User: Which surface does this nanobody cover on its target, a PilZ domain-containing protein from Marinobacter?

Target: MKPVAKPNLRNQQRVDVATKITIEKPDGCCLTCSVSNMSRTGVMVSCDQETIKELIPDQRAPAPGSWISVKTRFSVPVIPTQPVSVIADGNIVHMRRIARDEFQVGIQFAEFEGNGFDYVDRYVGKLLSDARNPA

Starting nanobody: EVQLVESGGGLVQTGGSLRLSCTASGSIIGTYDMGWYRQVPGTQYELVAGIYRDGDIEYEDSVKGRFTISRDNAKNTLYLQMNSLKPEDTGMYYCAGFDHESFSHSWGQGTQVTVSS

Model: It covers a face of beta strands and the neighbouring loops. Binder CDR3 lies over target T41 to M44, H94 and Q108, CDR2 faces target R96, and the framework meets the target loop from A61 to P64. Numbering is sequential along each chain, not an antibody scheme. All structures and binding changes here are computed predictions, not observations.

User: What does H to K at binder position 105 do?

Model: This CDR3 histidine rests against target V93. With lysine, computed binding goes down sharply. No reliable pose emerges, so contacts cannot explain it, but a long, charged side chain may fit poorly here. The starting design remains the running best.

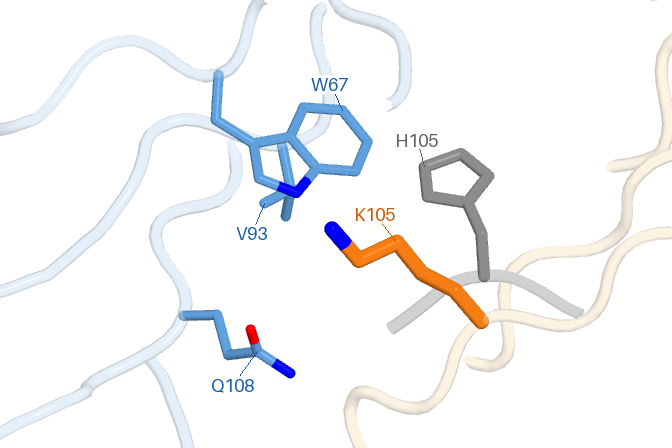
H to K at 105, overlaid on the earlier pose, with the old side chain gray, the new orange, and target W67, V93 and Q108 blue. Dashes in these pictures mark polar contacts in a single prediction; the text goes by what most predictions agree on, which may be fewer bonds.

User: And Y to D at position 52?

Model: The CDR2 tyrosine lies against target R96. Predicted binding is improved, and this becomes the running best. Aspartate only grazes target R96 and I98, but hydrogen bonds appear elsewhere: from the binder's M34 backbone to target R96, its S102 backbone to target Q108, and its H105 to target H94. Binder Y37 loses its loop contacts, and binder D54 its salt bridge to R96. A small acidic residue may suit the arginine and let the interface resettle.

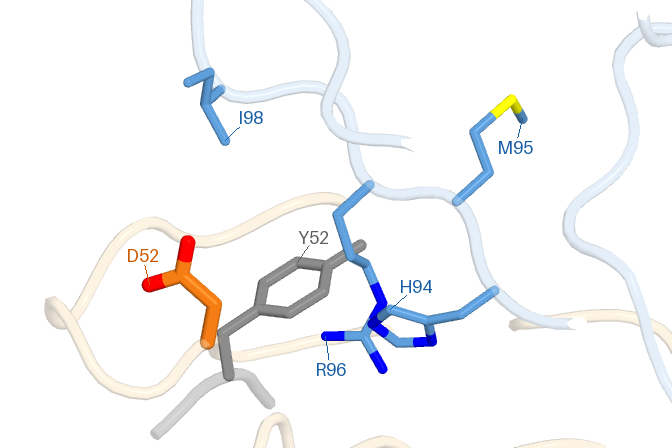
Y to D at 52, with target H94, M95, R96 and I98.

User: With D52 carried forward, what about E to K at position 58?

Model: This CDR2 glutamate touches target R97. The swap is predicted to be very harmful. Lysine contacts target I98 and hydrogen-bonds to its backbone. Binder D33 trades packing against target H94 for a salt bridge with R96, and binder M34 loses its bond. Positive charge is probably unwelcome beside two target arginines.

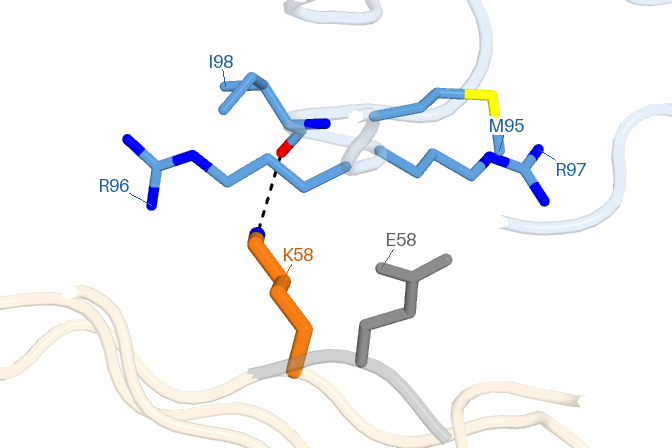
E to K at 58, with target M95, R96, R97 and I98.

User: How does S to E at position 102 fare?

Model: The backbone of this CDR3 serine bonds to target T41 and Q108. Computed binding goes down. Glutamate keeps only the Q108 bond, perhaps because a larger side chain shifts the loop.

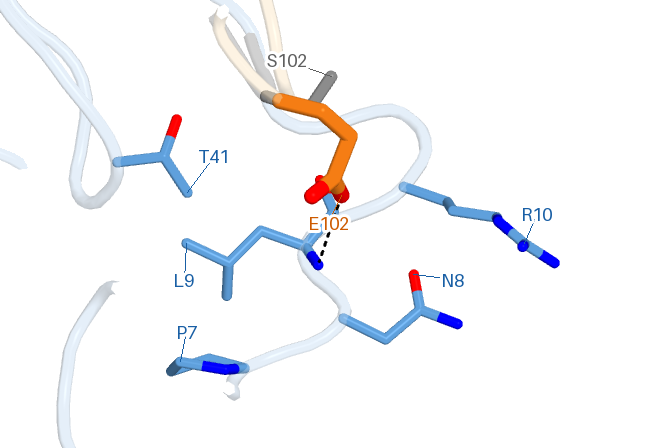
S to E at 102, with target P7 to R10 and T41.

User: What about F to Y at position 98?

Model: This CDR3 ring sits against target M44 and H94. Predicted binding is greatly reduced, with no dependable pose. The added hydroxyl may lack room or a polar partner.

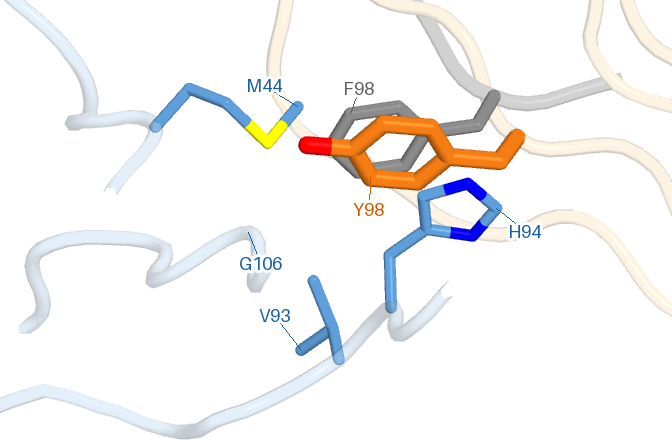
F to Y at 98, with target M44, V93, H94 and G106.

User: And E to L at position 101?

Model: In CDR3, this glutamate touches target Q12 while its backbone bonds to S39 and T41. Computed binding goes down a long way. Leucine touches target Q13 instead and keeps only the T41 bond. Binder Y45 gains a backbone bond to target R60, while binder M34 loses its own. A hydrophobic side chain seems ill suited to this polar edge.

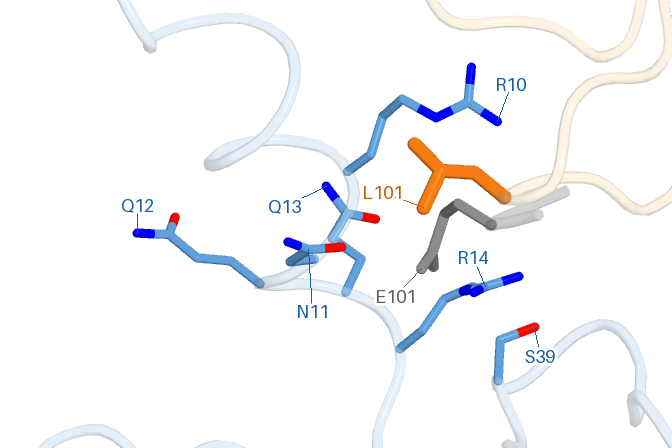
E to L at 101, with target R10 to R14 and S39.

User: What happens with F to L at position 103?

Model: This CDR3 ring covers target T41 to M44, G106 and Q108, and its backbone bonds to Q108. The swap is predicted to be very harmful, and the binder cannot be placed with confidence. The target's G42 and G106 probably leave a shallow hollow that a flat ring fills better than leucine.

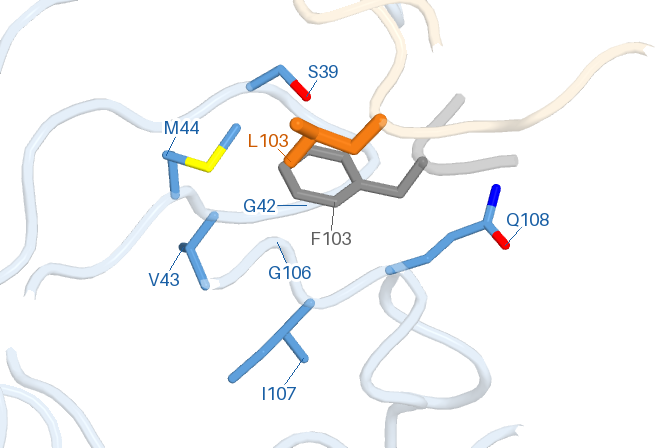
F to L at 103, with target S39, G42 to M44, and G106 to Q108.

User: And H to N at position 105?

Model: In the running best, this histidine touches and hydrogen-bonds to target H94. Predicted binding is probably reduced, so the swap is not kept. Asparagine bonds to the target's V93 backbone and leans on W67. Binder Y45 gains a backbone bond with target A61 and binder F98 reaches V93, but the binder's bonds from M34 to target R96 and from S102 to target Q108 disappear. The gains may not quite repay the losses.

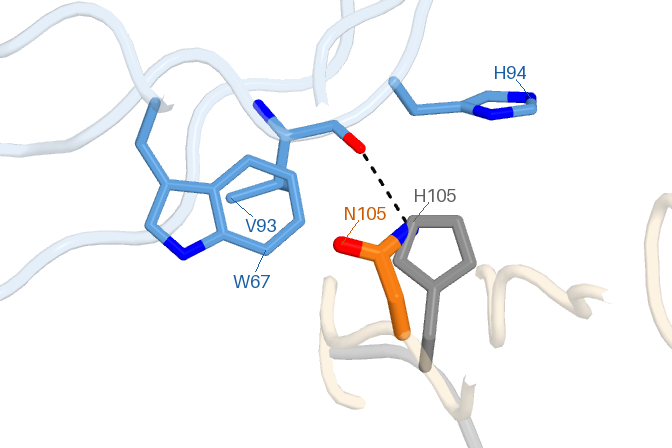
H to N at 105, with target W67, V93 and H94.

User: What does a round with S to H at position 102 show?

Model: Serine has its backbone bonds to target T41 and Q108. With histidine, computed binding goes down. The T41 bond is lost, as is binder M34's bond, while binder E58 gains contact with target R96. As with glutamate, bulk may displace the loop.

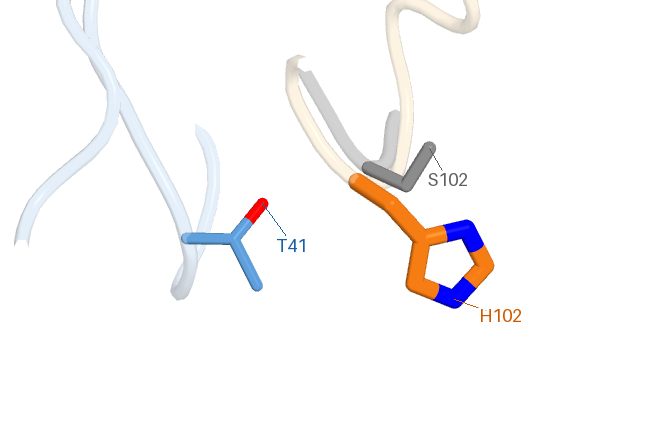
S to H at 102, with target T41.

User: And S to R at position 102?

Model: Starting from the same serine contacts, T41 and Q108 on the target, this swap is predicted to be harmful. Only the Q108 bond survives, though binder E58 again reaches target R96. Acidic, aromatic and basic replacements all lose the T41 bond, which points to size more than charge.

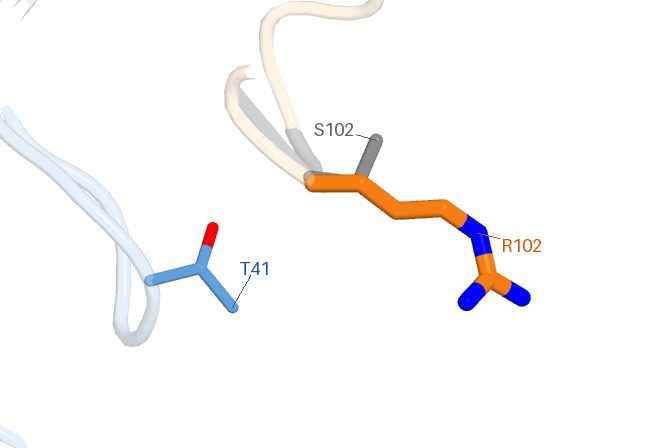
S to R at 102, with target T41.

User: How about F to Q at position 98?

Model: The ring contacts target M44 and H94. Computed binding goes down steeply, and no trustworthy pose results. Taken with tyrosine, this suggests that the site prefers a wholly nonpolar side chain.

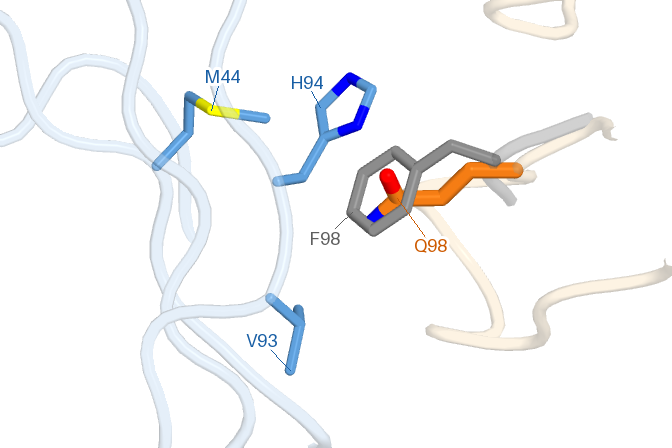
F to Q at 98, overlaid on the earlier pose, with target M44, V93 and H94.

User: What about R to K at position 53?

Model: This CDR2 arginine sits near target R14, which is also positive. Predicted binding is reduced. Lysine leaves the same charges side by side, so the contacts do not explain the drop.

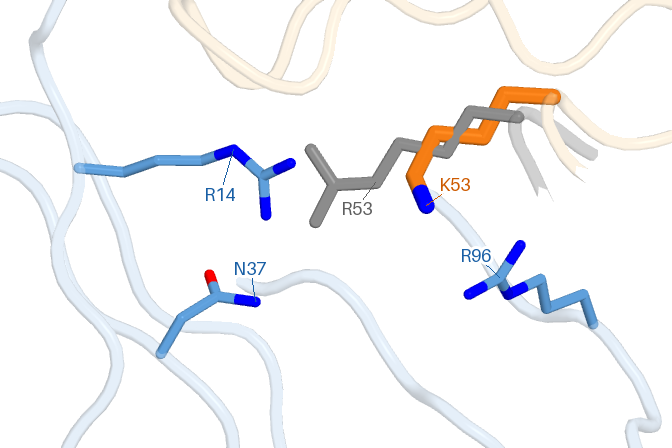
R to K at 53, with target R14, N37 and R96.

User: And S to Y at position 104?

Model: This CDR3 serine just brushes target Q108. The swap is predicted to be strongly harmful. Tyrosine makes no closer contact. Binder D33 and D52 gain salt bridges to target R96, but the binder's backbone bonds from M34 to R96 and from S102 to Q108 are lost. The bulky ring may disturb how the loop sits.

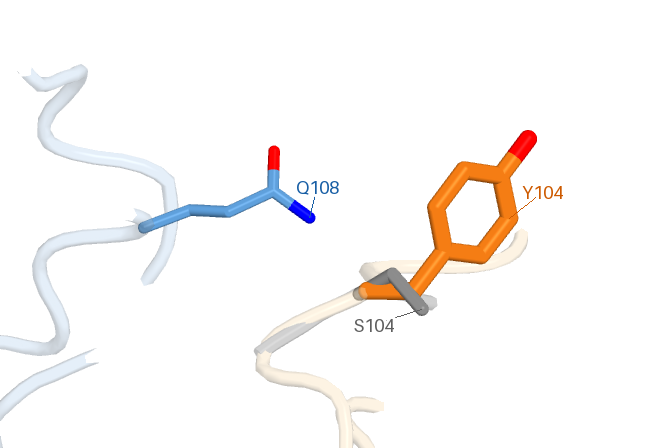
S to Y at 104, with target Q108.

User: What does G to A at position 50 do?

Model: This CDR2 glycine lies just within reach of target R96. Computed binding goes down. Alanine finds no lasting target contact, and binder M34 loses its bond to R96, so even a methyl group may crowd this spot.

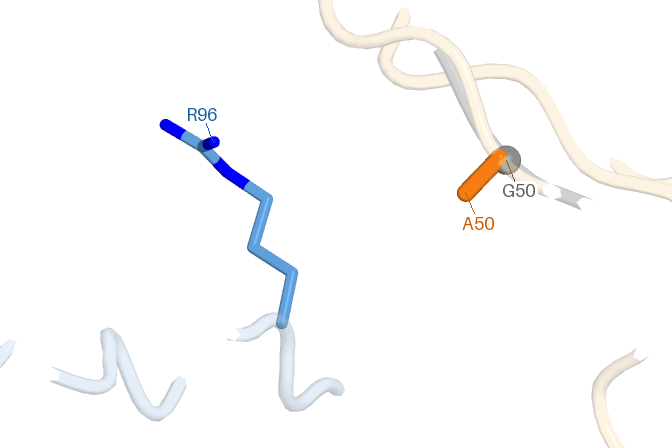
G to A at 50, with target R96.

User: And H to S at position 105?

Model: The histidine lies against target H94 and hydrogen-bonds to it. Computed binding goes up, making this the running best. Serine bonds to the target's V93 backbone, and the gains and losses elsewhere match those with asparagine, so contacts alone hardly separate the two. Serine does not lean on target W67, and may make the bond with less crowding. A preference for small size would also fit the lysine result.

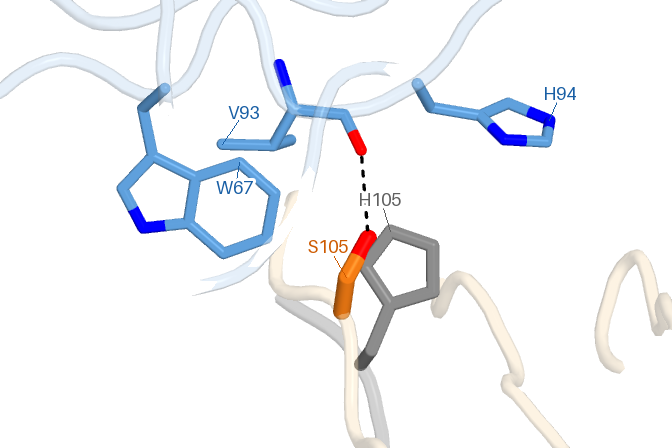
H to S at 105, with target W67, V93 and H94.

User: Which design is best overall?

Model: The one carrying Y to D at position 52 and H to S at position 105. Its predicted binding is greatly improved over the start, and its interface is modelled with confidence, with binder D52 now forming a salt bridge to target R96.

Final nanobody: EVQLVESGGGLVQTGGSLRLSCTASGSIIGTYDMGWYRQVPGTQYELVAGIDRDGDIEYEDSVKGRFTISRDNAKNTLYLQMNSLKPEDTGMYYCAGFDHESFSSSWGQGTQVTVSS

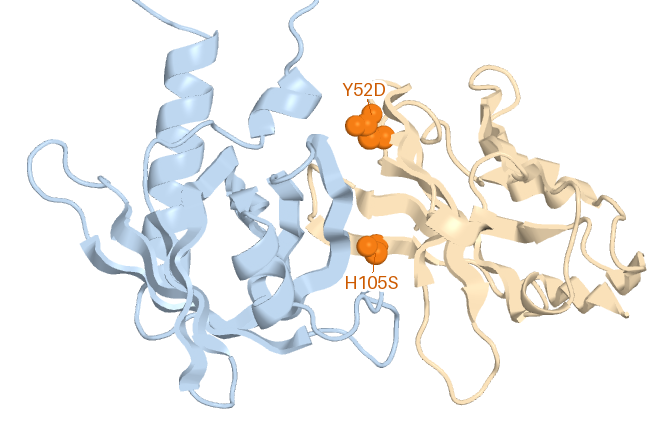
The final complex, with the target pale blue, the binder pale orange, and the changed side chains at 52 and 105 as orange spheres.

User: What does this target want from a binder?

Model: The predictions favor two CDR3 phenylalanines as the core: binder F98 against target M44, V93 and H94, and binder F103 over target G42 and G106. Around them, they favor binder E101 and a small S102, whose backbones bond to target T41, and a small polar residue at 105 to meet the target's V93 backbone. Acidic binder residues at 52 and 58 suit the target's R96 and R97 region. Binder D33 bonds to target H94, and framework Y37, Q44, Y45 and W107 cover the target loop from R60 to P64, though no round tests these.

The predictions argue against adding polarity at binder position 98, replacing the ring at 103 with leucine, positive charge at 58, a hydrophobic residue at 101, lysine at 53 or 105, and extra bulk at 50, 102 or 104.